Client: The target is a 2Fe-2S ferredoxin-type domain-containing protein, with this sequence: MSTFPVLVQPAGLRFDAPTDTSVLLAAQAAGIKLPSSCRNGTCRACMCLLLEGEISYRIEWPGLSRDEKEEGWILPCVARAESALEIQAPLAAPIEAAAAPPRPLTGARR

The starting nanobody, numbered sequentially along the chain and not by an antibody scheme, is: QVQLVESGGALVQPGGSLRLSCAASGFTSSLGIMRWYRQAPGKEREWVAGIAILRGLISYEDSVEGRFTISRDDARNTVYLQMNSLKPEDTAVYYCTKNEFSGRRIRAEPYWGQGTQVTVSS

Co-folded model of the target and the binder:
Amino acid sequence: MSTFPVLVQPAGLRFDAPTDTSVLLAAQAAGIKLPSSCRNGTCRACMCLLLEGEISYRIEWPGLSRDEKEEGWILPCVARAESALEIQAPLAAPIEAAAAPPRPLTGARR
Amino acid sequence: QVQLVESGGALVQPGGSLRLSCAASGFTSSLGIMRWYRQAPGKEREWVAGIAILRGLISYEDSVEGRFTISRDDARNTVYLQMNSLKPEDTAVYYCTKNEFSGRRIRAEPYWGQGTQVTVSS
Repeated sequence: MSTFPVLVQPAGLRFDAPTDTSVLLAAQAAGIKLPSSCRNGTCRACMCLLLEGEISYRIEWPGLSRDEKEEGWILPCVARAESALEIQAPLAAPIEAAAAPPRPLTGARR
Repeated sequence: QVQLVESGGALVQPGGSLRLSCAASGFTSSLGIMRWYRQAPGKEREWVAGIAILRGLISYEDSVEGRFTISRDDARNTVYLQMNSLKPEDTAVYYCTKNEFSGRRIRAEPYWGQGTQVTVSS
């Protein structure tokens, strides 16, 4: 039932995260895109830095090394907020940027 | 016991430069992100710059990018903020912060220095 505010740096984006929803899904529901791929904590595409606050994981084996955990890297796709959060996610953007550039990766074929 | 000691704040003219330093001691890990925040009177504390040690990730708030440079000592316990082209709106107390993480809980607990005053005034 609890809902916590999340502040995303450096862009200063803000959204509310219910405690029963992953941080990733809460951002998406608020119109904010965070990086994601597998959405189950295994591919690390959603990694961002926890700057302040507390999270819990629903899974016991988040795909982070010991050093990454010590540095404060988290996986928003499987993380739930347990307090107000500040995170660093430089690629975060409003979803209206779903007009993301339609560039296929053809440059490598040149 | 964890400590963060900022230094280098001063009164400087517009267009001037300052170099702030922050020495960290007593943390259980040398890894983490070290950050600079600033707070002007009557305003909320705001992000200025951060550097993550493991991956070397550096980011800046838009208004300081190109003017400020965050760096760290090779000994890894000190970070610097080189501030160039200073403006009156840069006037603030500058705080250094570094996180401590509790073992089983995934909690980022930032520890703050006492701050160093930067005043940009003609």

Consultant: All the structures and outcomes we discuss are computed predictions, and none is a laboratory measurement.

Client: What does Arg35→Lys do in the binder's CDR1?

Consultant: The mutant is predicted to bind worse. Arg35 lies against the target's Leu51 and hydrogen-bonds to its backbone, whereas lysine leaves the binder without a reliable placement. Both are positive, so arginine's reach and forked hydrogen-bonding tip may matter beyond its charge. The starting design remains our template, meaning the best design so far.

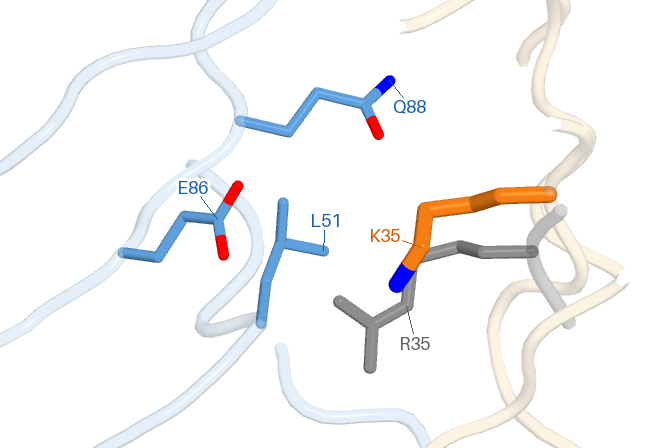
Arg35→Lys near target Leu51, Glu86 and Gln88, with the old side chain gray, the new one orange and target residues blue. These views use one predicted model apiece and draw its polar contacts as dashes; the description keeps to bonds found in a majority of the models.

Client: And Arg107→Ser, in CDR3?

Consultant: Computed binding is about level. Serine rests on the target's Glu54 as arginine does, which suggests that this contact does not need a positive charge. Other contacts shift a little, with binder Phe101 trading target Gly72 for Lys69. The template keeps arginine.

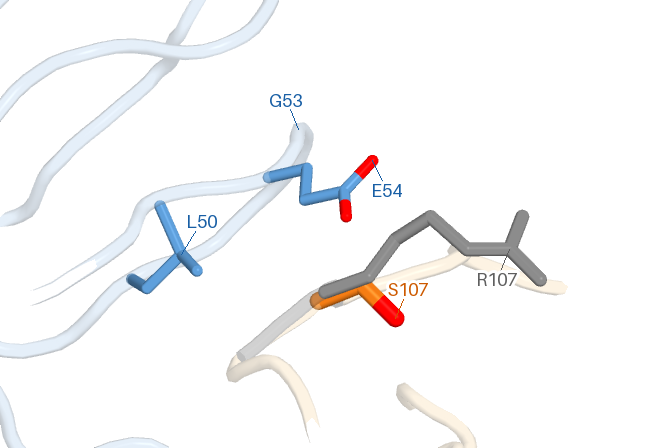
Arg107→Ser beside target Leu50, Gly53 and Glu54.

Client: What about Asn99→Asp, in the same loop?

Consultant: Computed binding goes down sharply. Asn99 hydrogen-bonds to the backbone of target Leu50 and Leu51, and with aspartate no dependable complex emerges. Aspartate has nearly the same shape, but it cannot donate a side-chain hydrogen bond and it brings negative charge to an acidic surface. Either could explain the loss.

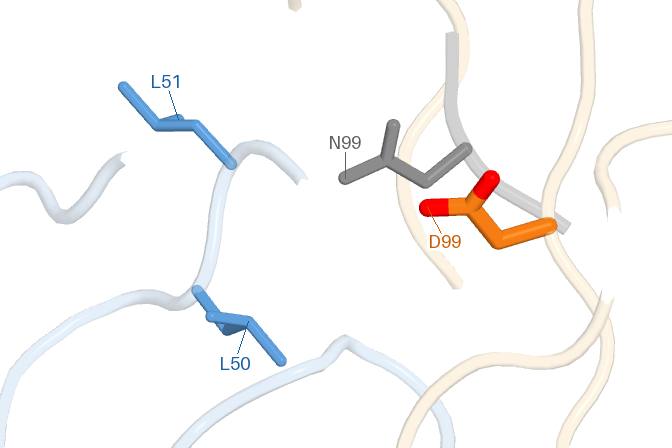
Asn99→Asp with target Leu50 and Leu51.

Client: How does Asn99→Leu fare?

Consultant: It is predicted to bind worse, and its position on the target is uncertain. Leucine is roughly the size of asparagine but has no polar group to offer the backbone of target Leu50 and Leu51. Filling the space is apparently not enough.

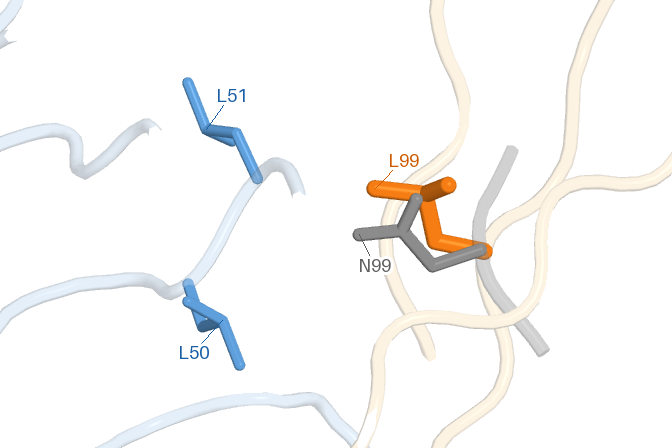
Asn99→Leu next to target Leu50 and Leu51.

Client: What happens with Ala52→Tyr, in CDR2?

Consultant: This mutant is predicted to bind far worse. The binder's Ala52 only grazes target Leu49 and Glu71, and the tyrosine version finds no convincing fit. A light contact need not mean spare room, and the large ring probably crowds the interface.

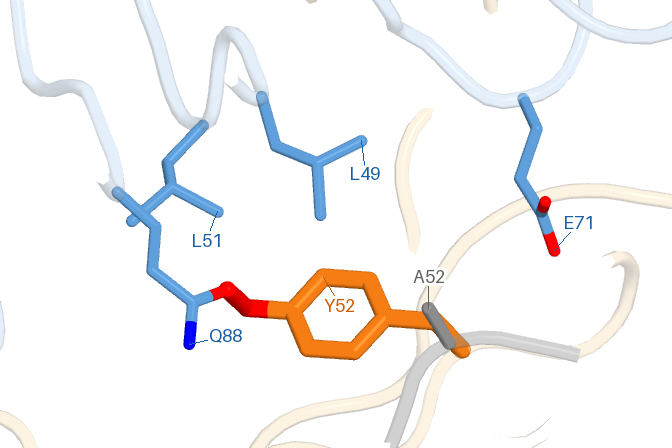
Ala52→Tyr among target Leu49, Leu51, Glu71 and Gln88.

Client: And Pro110→Tyr, in CDR3?

Consultant: Computed binding goes down a long way. Pro110 sits against the target's Glu52, while the mutant has no trustworthy bound arrangement. Proline restricts the backbone, so it may hold the loop in shape, although tyrosine's bulk could also be responsible.

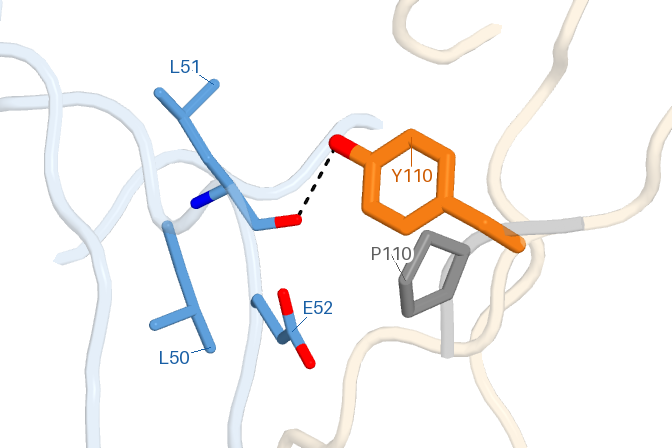
Pro110→Tyr alongside target Leu50, Leu51 and Glu52.

Client: What does Gly32→Leu do in CDR1?

Consultant: The mutant is predicted to bind worse. Gly32 uses its backbone to hydrogen-bond to the target's Glu71, and with leucine the complex cannot be modelled with confidence. Having no side chain may be what lets the loop approach that glutamate.

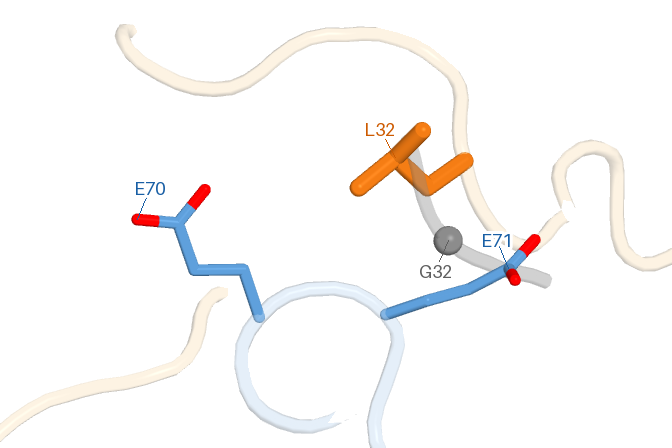
Gly32→Leu near target Glu70 and Glu71.

Client: How about Leu54→Tyr, in CDR2?

Consultant: Predicted binding hardly moves. Like leucine, tyrosine lies against target Asp67, Glu68 and Glu71 and makes a backbone hydrogen bond to Glu71. The backbone of binder Arg55 also gains a bond to that glutamate, without evident benefit. There seems to be room for a ring, but the template stays as it is.

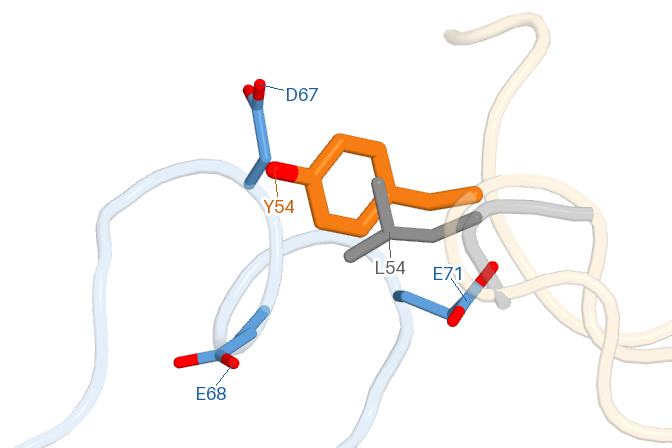
Leu54→Tyr with target Asp67, Glu68 and Glu71.

Client: What comes of Phe101→Ile, in CDR3?

Consultant: Computed binding goes up, and this mutant becomes the template. Isoleucine covers the same target residues as phenylalanine: Glu70, Glu71 and Gly72. Elsewhere, binder Asn99 settles against target Leu51, while binder Ile106 loses touch with target Tyr57. The smaller, branched side chain may seat the loop more comfortably, though the contacts give no clear reason.

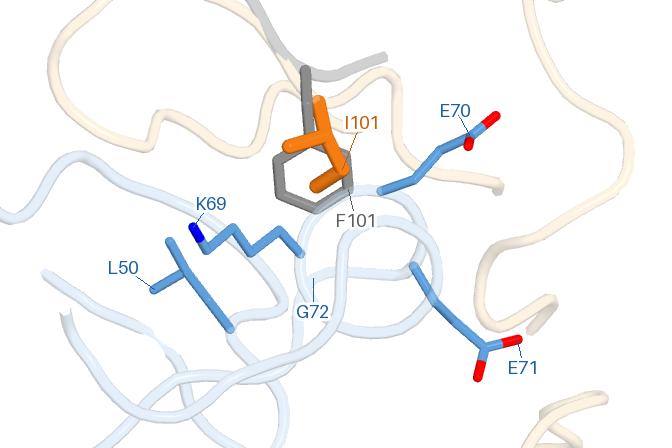
Phe101→Ile beside target Lys69, Glu70, Glu71 and Gly72.

Client: On that template, what does Leu57→Met do in CDR2?

Consultant: It is predicted to bind about equally well. Methionine preserves leucine's contact with the target's Trp73 and also reaches Pro90. The added contact may be offset by the cost of ordering a more flexible side chain. Leucine stays.

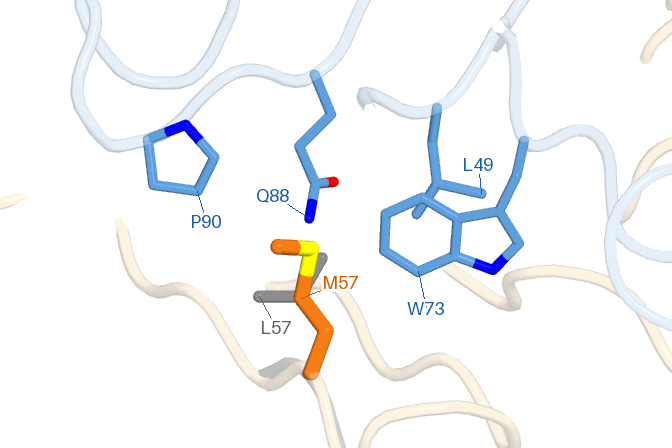
Leu57→Met among target Leu49, Trp73, Gln88 and Pro90.

Client: And Gly32→Asn?

Consultant: Computed binding goes down. Asparagine makes a hydrogen bond to the backbone of target Glu70, but glycine's backbone bond to Glu71 is gone. That looks like a poor exchange: a new hydrogen bond has to be weighed against the one it displaces.

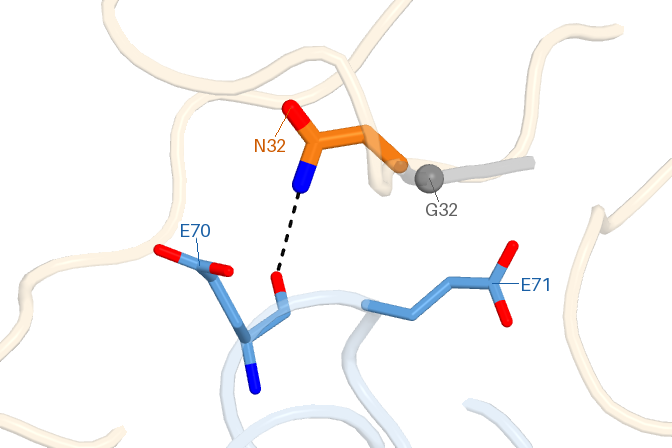
Gly32→Asn next to target Glu70 and Glu71.

Client: What is the result for Arg107→Gln?

Consultant: This one is predicted to bind worse. Glutamine touches the target's Glu54 just as arginine does, so the contacts do not explain it. Loss of charge is a doubtful explanation too, since serine is tolerated here in the starting design.

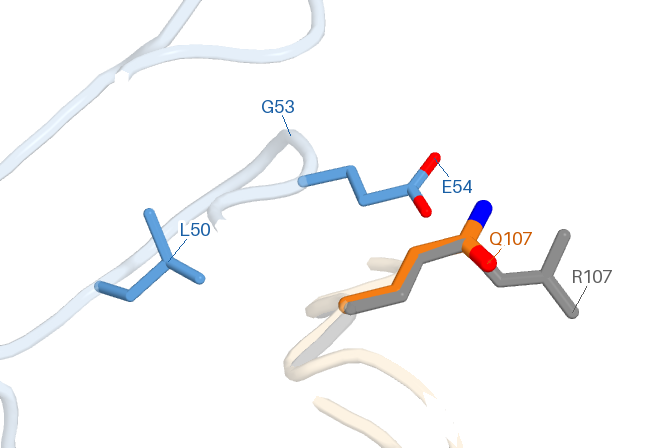
Arg107→Gln near target Leu50, Gly53 and Glu54.

Client: How does Gly103→Ile do, in CDR3?

Consultant: It is predicted to bind better, so Ile103 joins Ile101 in the template. Gly103 has no lasting contact with the target, whereas isoleucine leans on target Lys69 and Glu70. Binder Ile106 also regains target Tyr57. Lysine and glutamate have hydrocarbon stems beneath their charged tips, which plausibly give isoleucine a useful surface.

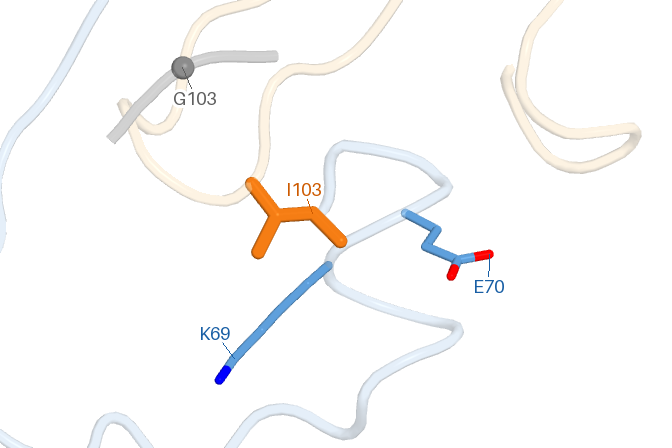
Gly103→Ile by target Lys69 and Glu70, with the old binder laid onto the new pose.

Client: What about Arg35→Tyr?

Consultant: Computed binding goes down steeply. In this template Arg35 rests on the target's Leu51, and with tyrosine the binder has no well-defined placement. A rigid, neutral ring probably cannot follow the path of arginine's long, flexible chain.

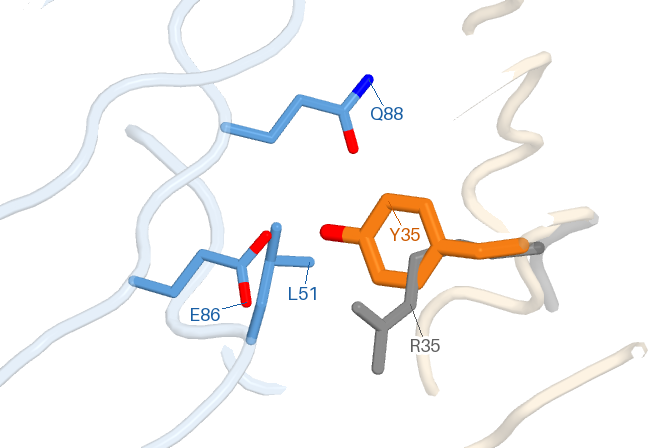
Arg35→Tyr near target Leu51, Glu86 and Gln88, with the mutant laid onto the template's pose.

Client: And Leu31→Ile, in CDR1?

Consultant: There is no real change in computed binding. Leucine touches target Asp67 and Glu71, while isoleucine touches Asp67 and Glu70. Either isomer seems able to lie along this acidic helix, and the template retains leucine.

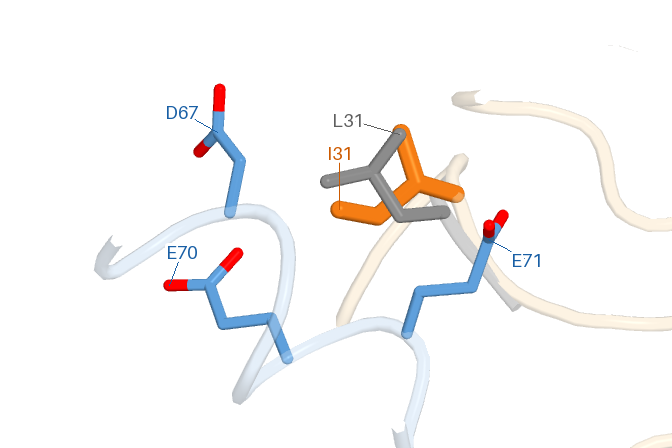
Leu31→Ile with target Asp67, Glu70 and Glu71.

Client: What does Gly32→Glu give?

Consultant: A mutant that is predicted to bind much worse. The backbone hydrogen bond to target Glu71 disappears, and the new glutamate only brushes target Glu70 and Glu71. As with leucine and asparagine, a side chain seems to get in the way, and here repulsion between like charges probably adds to the cost.

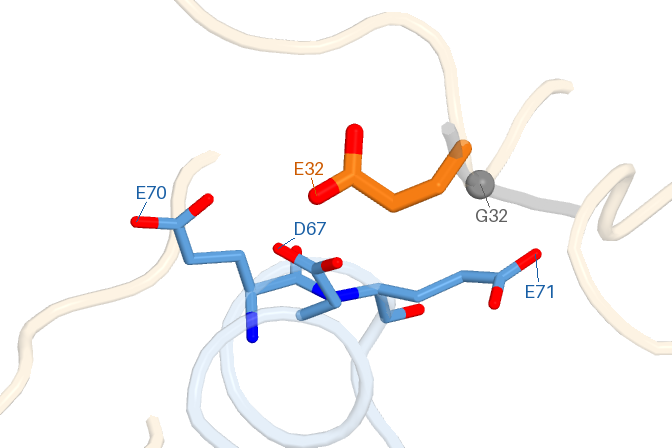
Gly32→Glu beside target Asp67, Glu70 and Glu71.

Client: How does Asn99→Ser turn out?

Consultant: Computed binding goes up, and Ser99 is carried into the template. Serine keeps the hydrogen bond to the backbone of target Leu51, while giving up asparagine's bond to Leu50 and its packing against Leu51. Binder Arg35 recovers its own bond to the Leu51 backbone. Taken with aspartate and leucine, this suggests that the site favors a neutral hydrogen-bonding group, and that a smaller one leaves Arg35 more room.

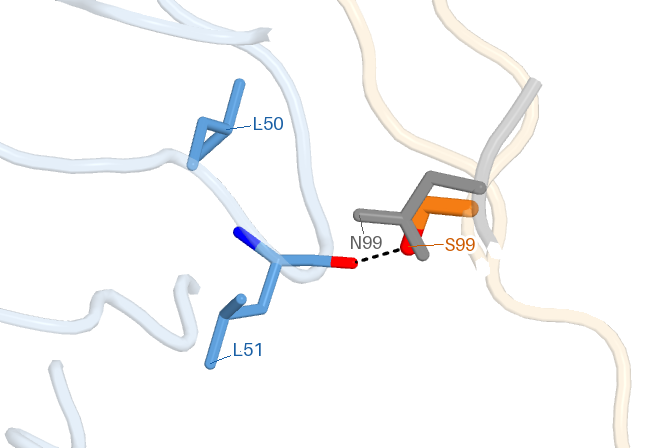
Asn99→Ser alongside target Leu50 and Leu51.

Client: What happens with Arg35→His?

Consultant: It is predicted to bind far worse. Arginine both touches target Leu51 and bonds to its backbone, while histidine yields no credible bound structure. Being shorter and mostly uncharged, histidine probably cannot do the same job, in keeping with the lysine and tyrosine results.

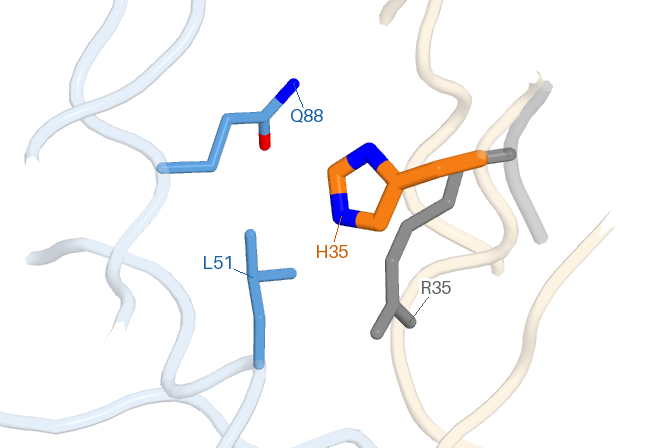
Arg35→His near target Leu51 and Gln88, with the mutant laid onto the template's pose.

Client: And Leu31→Ile, now that the template has Ser99?

Consultant: Computed binding again holds steady. This time isoleucine touches the same target residues as leucine, Asp67 and Glu71, and binder Ile101 picks up a contact with Glu71. The edit is not carried forward.

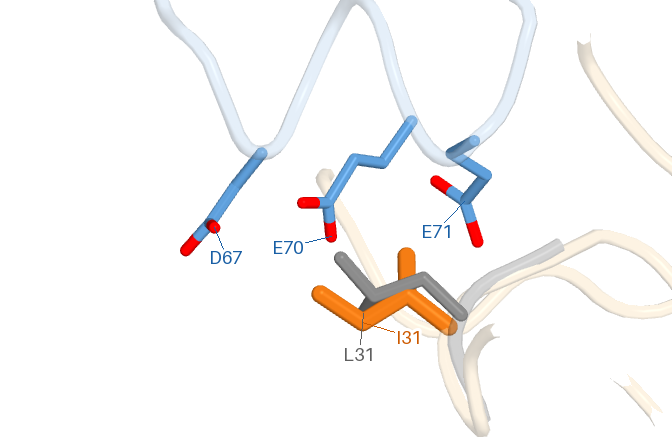
Leu31→Ile next to target Asp67, Glu70 and Glu71.

Client: Which design is best overall?

Consultant: The one with Asn99→Ser + Phe101→Ile + Gly103→Ile, all in CDR3. It is predicted to bind far better than the starting design, and its interface is modelled with confidence. Its sequence is: QVQLVESGGALVQPGGSLRLSCAASGFTSSLGIMRWYRQAPGKEREWVAGIAILRGLISYEDSVEGRFTISRDDARNTVYLQMNSLKPEDTAVYYCTKSEISIRRIRAEPYWGQGTQVTVSS

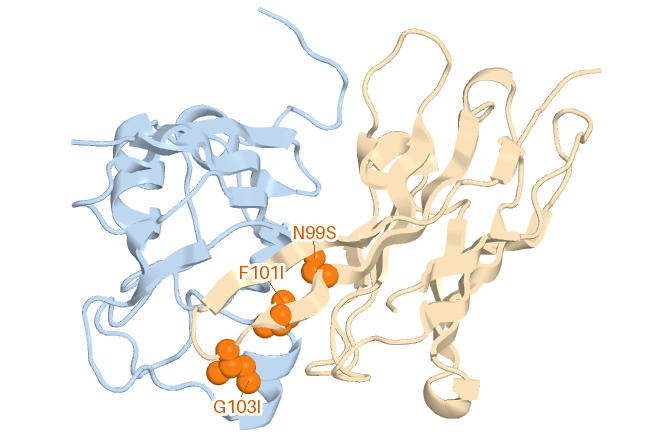
The whole final complex, with the target pale blue, the binder pale orange and the side chains that differ from the start as orange spheres.

Client: So what does this target want from a binder?

Consultant: The predictions favor a binder that holds both the acidic helix from Asp67 to Glu71 and the strand around Leu51. At the helix, target Glu71 takes backbone hydrogen bonds from binder Gly32, Ile53 and Leu54, and target Glu70 bonds to binder Ser29. Nonpolar binder side chains cover the helix, with isoleucine favored at 101 and 103. Leucine or isoleucine serves at 31, and leucine or tyrosine at 54.

At the strand, the favored partners for the backbone of target Leu51 are arginine at binder position 35 and a small, neutral, polar residue at 99, with serine the best of those tried. Further along, binder Ile106 and Ala108 pair backbone to backbone with target Ile55 and Gly53, and binder Arg105 forms a salt bridge with target Glu54. Binder Tyr37, Trp47 and Ser59 meet the target around Glu86 and Gln88. These supporting contacts are untested by edits. Leucine or methionine at binder position 57 suits target Trp73.

In the binder, the predictions argue against replacing Gly32 or Arg35, putting tyrosine at 52 or 110, and using leucine at 99 or glutamine at 107. They especially disfavor an acidic side chain at 32 or 99, where the binder comes close to an already acidic target.